Side-chain changes in a nanobody against a DUF302 domain-containing protein

The target was a DUF302 domain-containing protein from Bacteroidota. Its site comprised one face of a helix, with acidic residues at either end and small, uncharged ones between them, together with a neighbouring strand and a loop tyrosine.

Target sequence: MKINVIIAGIILFTSSITTAQTQVMEKPVVMLEDQSRYGFDETISQLSAIIVERGWKITTTHDLQGTMKKNGKEVLPVSVIELCNPNHAYQILSKDEFRNVSPMLPCRISVYEKSDGITYLSRMNAPAFAGMIGGEAGITMVRAFNETEEMLGGVIRK

Starting nanobody sequence: QLQLVESGGGLVQPGGSLRLSCEASGSISSIRATAWYRQAPGKQRELVAWIFRAGRTRYADSVKGRFTISRDNAKNTVYLQMNSLRPEDTAIYYCAALARDDGVIGTHWGKGTPVTVSS

Backbone model:
């Protein structure tokens, strides 16, 4: 019966399509996330100590949970730490051709709690963006990223 | 304004002990961590120990096992117990606090207390 062969062929083709659909193309990782070895408040304190020990400045902190609460919305704890190394910033800001990178300055590290009670850290995958920007600005972004990743090594769960 | 006042420095013989005190006043609720630093003549200022708001501590390798940082919240005071002192511990010791001030976390310094370890 040729109809049964056609149905079997369609089933095999559908199975192949389903297998191919489960192999979703991996997208570039935009944000890097790791677990903290500490709770929310202590992660901020430990990371802040490391940042200043490495000679970087914390230019501001954003209490996003507090901002949401002021707007009548409840979220779990979340803060963003803005940090700057003036030497790296100068290498970008002192040249007209790279001043358009300034929206990516300063570096930002987010600290937040998820519903599992675990604290996480997130930051931009700066090397991916550095390749698109190029030049000395791209090189400086990678250098800054490597320095901040060393800082995160002091708080990330191993 | 956050203020930090160190006390307890002085002259001590090698092998001796000394306890430093750092009393905080003013905006003390903004403190996230308190540290002791030291600066020997002709050298850069270096970390000695941290105590964090949650009570965790961290020490420089050169002082582990000899120095203990602690806190008395009722007195708003952080202590550095220094045991088995050596001539290389001679320095001006500074209290430092990481505190949030107007959205910025910055380091606030005391004026320092001198410690001399000499026979």
């Amino acid at each position: 019966m040729k109809i049964n062969v056609i149905i079997a062929g369609i089933i095999l083709f559908t199975s192949s399509i389903t297998t191919a659909q489960t192999q979703v193309m991996e997208k570039p990782v935009v944000m890097l996330e790791d677990q903290s070895r500490y709770g929310f408040d202590e992660t901020i304190s430990q990371l802040s100590a490391i940042i200043v020990e490495r000679g970087w400045k914390i230019t501001t902190t954003h209490d996003l949970q507090g901002t949401m609460k002021k707007n009548g919305k409840e979220v779990l704890p979340v803060s963003v730490i803005e940090l700057c190394n003036p030497n790296h910033a100068y290498q970008i800001l002192s040249k007209d051709e790279f001043r358009n990178v300034s929206p990516m300055l300063p570096c930002r590290i987010s600290v937040y709690e998820k519903s599992d009670g675990i604290t996480y850290l997130s930051r931009m995958n700066a090397p991916a963006f550095a390749g698109m920007i190029g030049g000395e600005a791209g090189i400086t972004m990678v250098r800054a990223f490597n320095e901040t990743e060393e800082m995160l090594g002091g708080v990330i769960r191993k | 304004q956050l203020q930090l006042v160190e006390s307890g420095g002085g002259l001590v013989q090698p092998g001796g002990s000394l306890r430093l005190s750092c009393e905080a006043s003013g905006s003390i609720s903004s403190i996230r961590a308190t540290a002791w630093y030291r600066q020997a003549p002709g050298k850069q200022r270096e970390l000695v120990a941290w105590i964090f708001r949650a009570g965790r501590t961290r020490y420089a390798d050169s002082v582990k096992g000899r120095f203990t940082i602690s806190r008395d919240n009722a007195k708003n005071t952080v202590y550095l117990q220094m045991n088995s002192l050596r001539p290389e511990d001679t320095a001006i010791y500074y209290c430092a606090a990481l505190a949030r001030d107007d959205g910025v976390i910055g380091t606030h310094w005391g004026k320092g207390t001198p410690v001399t370890v000499s026979s």

All structures and effects on binding were computed rather than measured. Residues were numbered sequentially along each chain, not by an antibody scheme. At the outset, CDR1 and CDR2 lay against the target helix, while CDR3 spanned helix and strand. Each mutant was made from, and compared with, the working design, the best sequence up to that point.

In our computational screen, F52R was predicted to weaken binding greatly. Phe52 in CDR2 had rested against target Ser45, Gln46 and Ala49, whereas the arginine mutant could not be placed reliably. This uncharged stretch of helix probably suited a flat ring better than a flexible, charged chain.

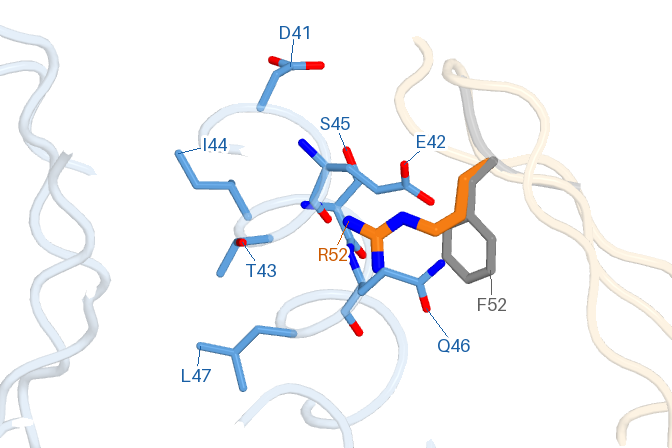
F52R laid onto the earlier pose near target Ser45 and Gln46, with the old side chain gray, the new one orange and target residues blue. Dashes in these pictures mark polar contacts in a single prediction; the discussion ignores those that don't recur across predictions.

The predicted affinity of the A54S mutant came out ahead of the working design. Ala54 in CDR2 had only grazed target Glu42, but serine formed a hydrogen bond to it, apparently supplying a donor for the carboxylate with little added bulk. The change was carried forward.

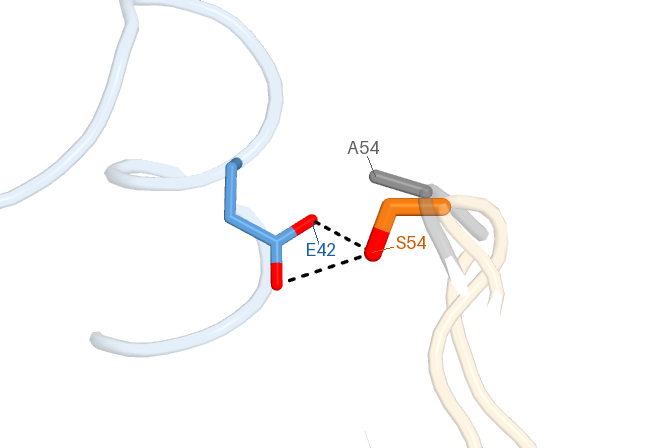
A54S beside target Glu42.

With R56K in place, modelled binding was far weaker. Arg56 in CDR2 had lain against target Tyr38 and Glu42, forming a salt bridge with the latter, and the mutant gave no dependable complex. Since lysine retained the charge, the reach and flat guanidinium group of arginine probably mattered too.

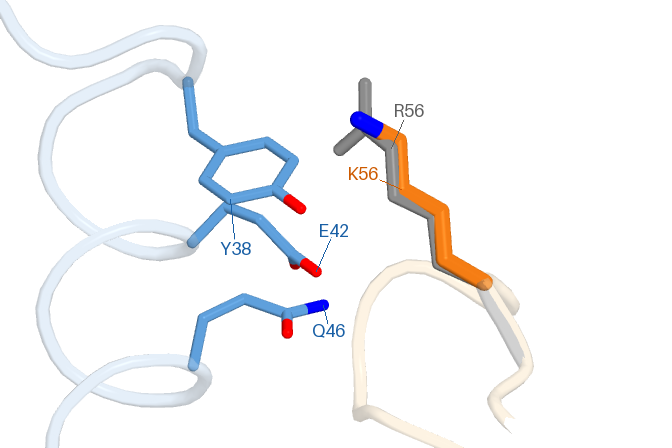
R56K superimposed on the earlier pose, with target Tyr38, Glu42 and Gln46.

S54Q was expected to be highly detrimental to binding. Ser54 had hydrogen-bonded to target Glu42, and with glutamine the binder's position became uncertain. Glutamine can also donate hydrogen bonds, but may have been too long for a space that accepted alanine and serine.

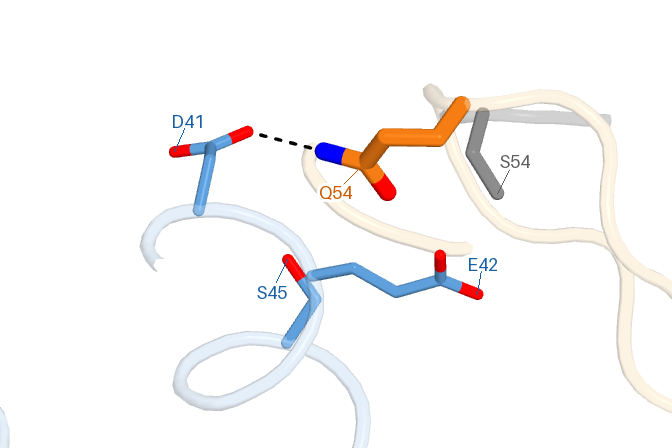
S54Q with target Asp41, Glu42 and Ser45.

With T107L, the binder was predicted to hold the target more tightly. Thr107 in CDR3 had scarcely reached target Val52, whereas leucine packed against it, plausibly burying more of this hydrophobic spot on the helix. Leu107 joined the working design.

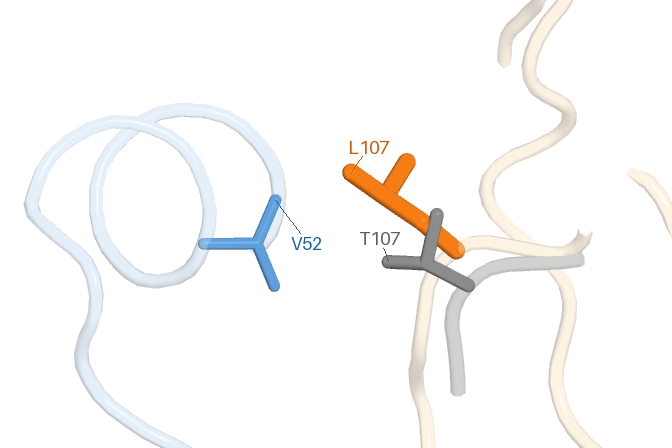
T107L beside target Val52.

Carrying L107M, the binder was essentially unchanged in computed binding. Methionine preserved the packing against target Val52, although binder Arg100 lost its hydrogen bond to target Thr61. Either nonpolar chain seemed long enough to cover the valine, and leucine was retained.

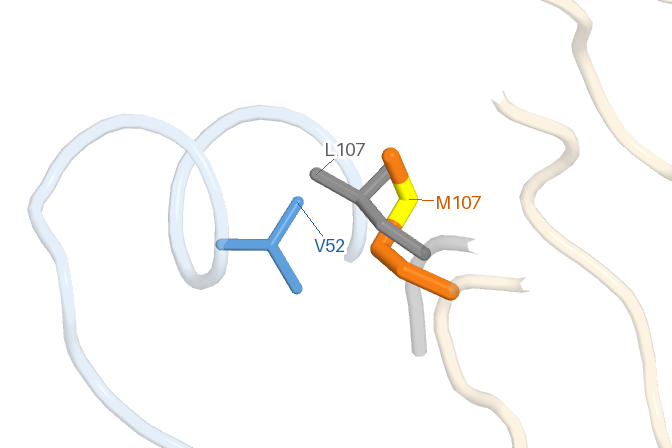
L107M beside target Val52.

The screen predicted that W50K would weaken binding severely. Tryptophan at this CDR2 position had covered target Ala49, Val52 and Glu53 and hydrogen-bonded to the glutamate; lysine offered only a salt bridge to it. Binder Leu47 and Arg58 also lost their respective packing and salt bridge with target Glu53, and binder Arg100 its bond to target Thr61, while binder Val104 gained contact with target Thr59. The new interactions apparently could not replace the broad indole surface and the contacts around it.

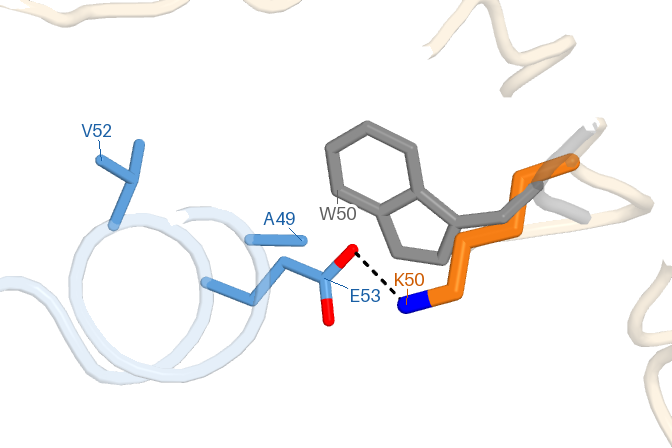
W50K with target Ala49, Val52 and Glu53.

Set against the working design, the I105H mutant came out far behind in predicted affinity. Ile105 in CDR3 had bridged target Ser48 on the helix and Ile58 and Thr61 on the strand. Histidine yielded no trustworthy arrangement, suggesting that a polar ring fitted this junction poorly.

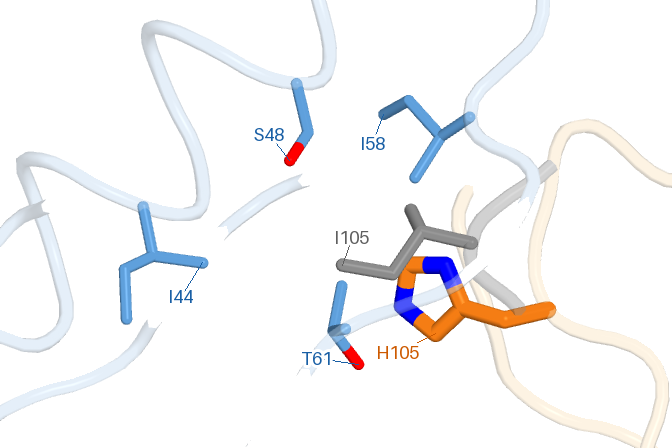
I105H overlaid on the earlier pose, with target Ile44, Ser48, Ile58 and Thr61.

With R100H in place, computed binding was about the same as for the working design. Arg100 in CDR3 had hydrogen-bonded to target Thr61, which histidine merely brushed, and binder Ile105 also lost its packing on that threonine. Neither contact appeared essential, and the change was not adopted.

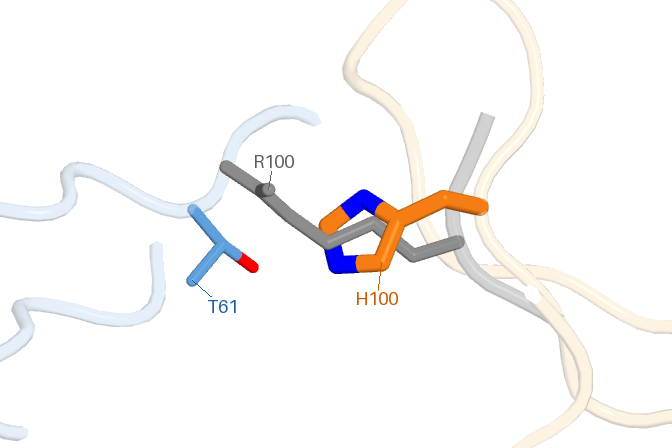
R100H beside target Thr61.

L98E was predicted to be very damaging to binding. Leu98 in CDR3 had sat on target Ser48, Ala49 and Val52, and no reliable binding mode emerged with glutamate. Burying a carboxylate against this uncharged patch would probably have cost hydration without providing a countercharge.

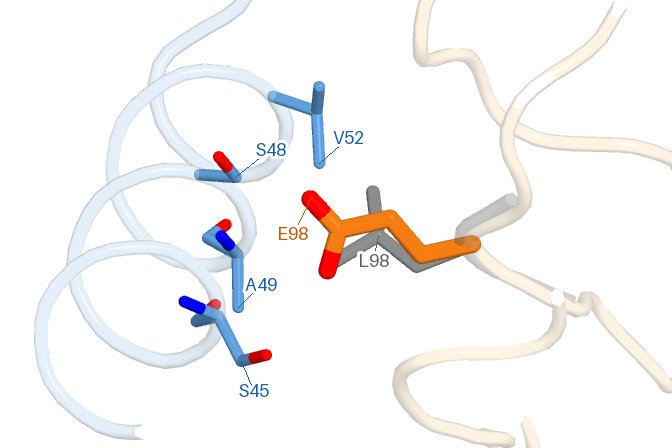
L98E laid onto the earlier pose, with target Ser45, Ser48, Ala49 and Val52.

With L98I, the binder was expected to bind much less tightly. Isoleucine still met target Ser48 and Ala49 but no longer Val52. Hydrogen bonds also disappeared between binder Arg32 and target Ser45, and from binder Arg100 and the Gly103 backbone to target Thr61. Branching nearer the backbone may have altered how the binder sat, implying that shape mattered alongside hydrophobicity.

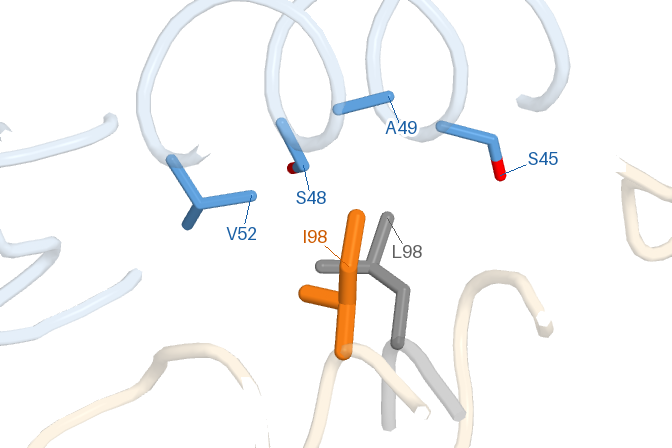
L98I with target Ser45, Ser48, Ala49 and Val52.

Carrying F52L, the binder was severely impaired in modelled binding. Phe52 had spanned target Ser45, Gln46 and Ala49, but the leucine mutant found no well-defined position. Taken with F52R, this suggested that the helix favored a broad aromatic face, for which nonpolar character alone was no substitute.

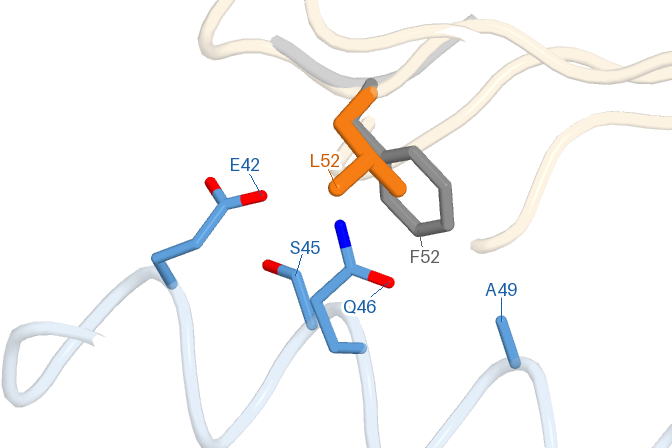
F52L superimposed on the earlier pose, with target Glu42, Ser45, Gln46 and Ala49.

In the screen, R100D was predicted to strengthen binding. Aspartate gave up the arginine's hydrogen bond to target Thr61 and made no persistent contact of its own, while binder Ile105 ceased to pack on that threonine. The contacts therefore did not explain the gain. Asp100 was carried forward.

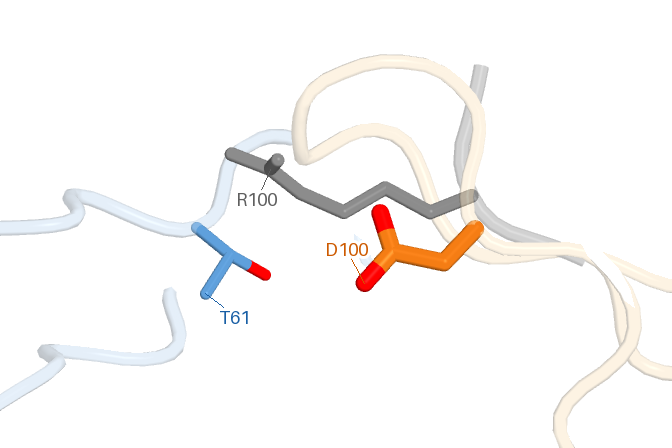
R100D with target Thr61.

The computed affinity of the R56W mutant fell behind that of the working design. Tryptophan preserved the packing on target Tyr38 and Glu42 but lacked the salt bridge. Together with R56K, this implied that the position benefited from both a planar group and a positive charge, which arginine combines.

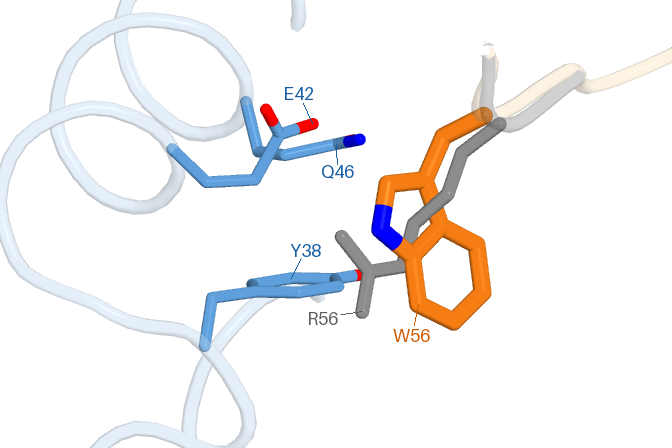
R56W with target Tyr38, Glu42 and Gln46.

With I105L in place, predicted binding was much weaker. Ile105 had nestled against target Ser48 and Ile58, and its isomer left the complex poorly defined. As size and hydrophobicity were conserved, the junction of helix and strand probably depended on the branching of isoleucine.

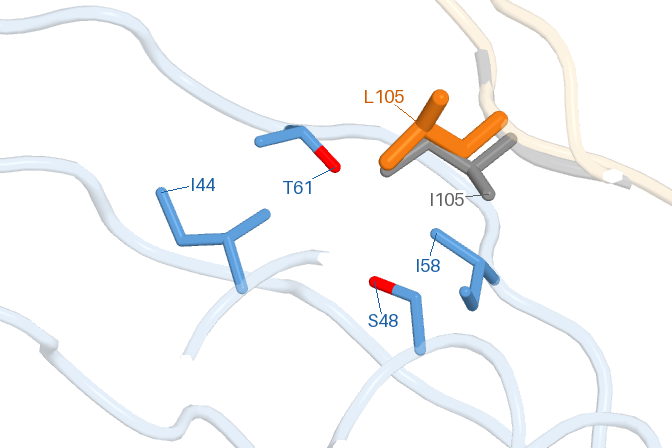
I105L overlaid on the earlier pose, with target Ile44, Ser48, Ile58 and Thr61.

V104A was expected to be detrimental to binding. Val104 in CDR3 had only skimmed target Ile58 and Thr59. Alanine packed against that threonine, but binder Arg32 lost its contact with target Ile44. A shift in the binder's seating may thus have outweighed the closer local approach.

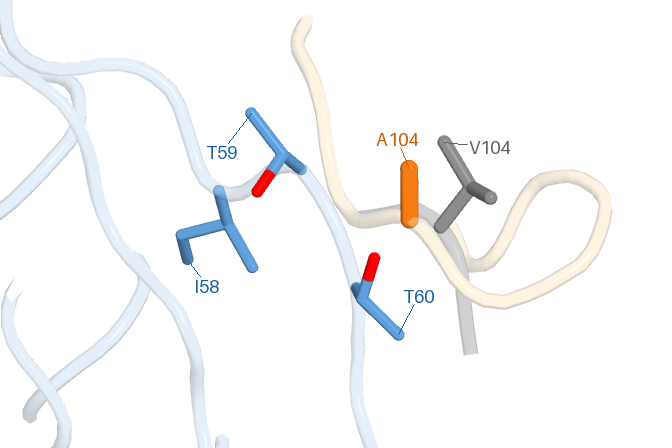
V104A with target Ile58, Thr59 and Thr60.

The best design overall combined A54S, T107L and R100D, and was predicted to bind far better than the starting nanobody.

Final sequence: QLQLVESGGGLVQPGGSLRLSCEASGSISSIRATAWYRQAPGKQRELVAWIFRSGRTRYADSVKGRFTISRDNAKNTVYLQMNSLRPEDTAIYYCAALADDDGVIGLHWGKGTPVTVSS

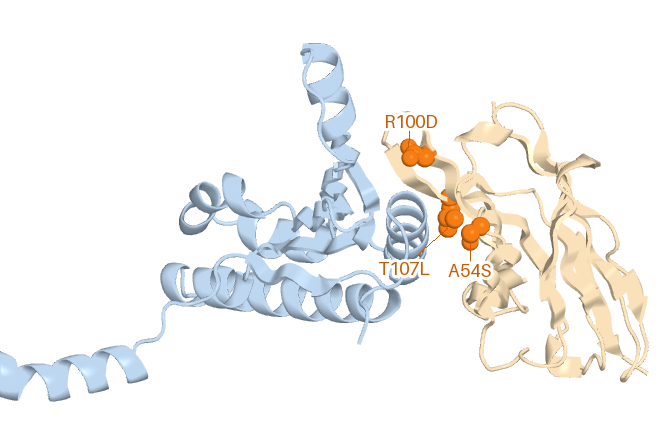
The final complex, with the target pale blue, the binder pale orange and the side chains that differ from the start as orange spheres.

The predictions favored a binder that covered the middle of the target helix with closely fitted hydrophobic side chains: aromatic Trp50 and Phe52, leucine at 98, isoleucine at 105 where helix met strand, and leucine or methionine at 107 over target Val52. Polar partners flanked this core, with binder Ser54 and Arg56 engaging target Glu42, and binder Trp50 and Arg58 engaging target Glu53. Beside the strand, where the binder's Gly103 backbone bonded to target Thr61, the models preferred valine to alanine at 104 and, for unclear reasons, aspartate at 100. They argued against charged or polar replacements in the core, a long side chain at 54, and even seemingly conservative exchanges at 56, 98 and 105.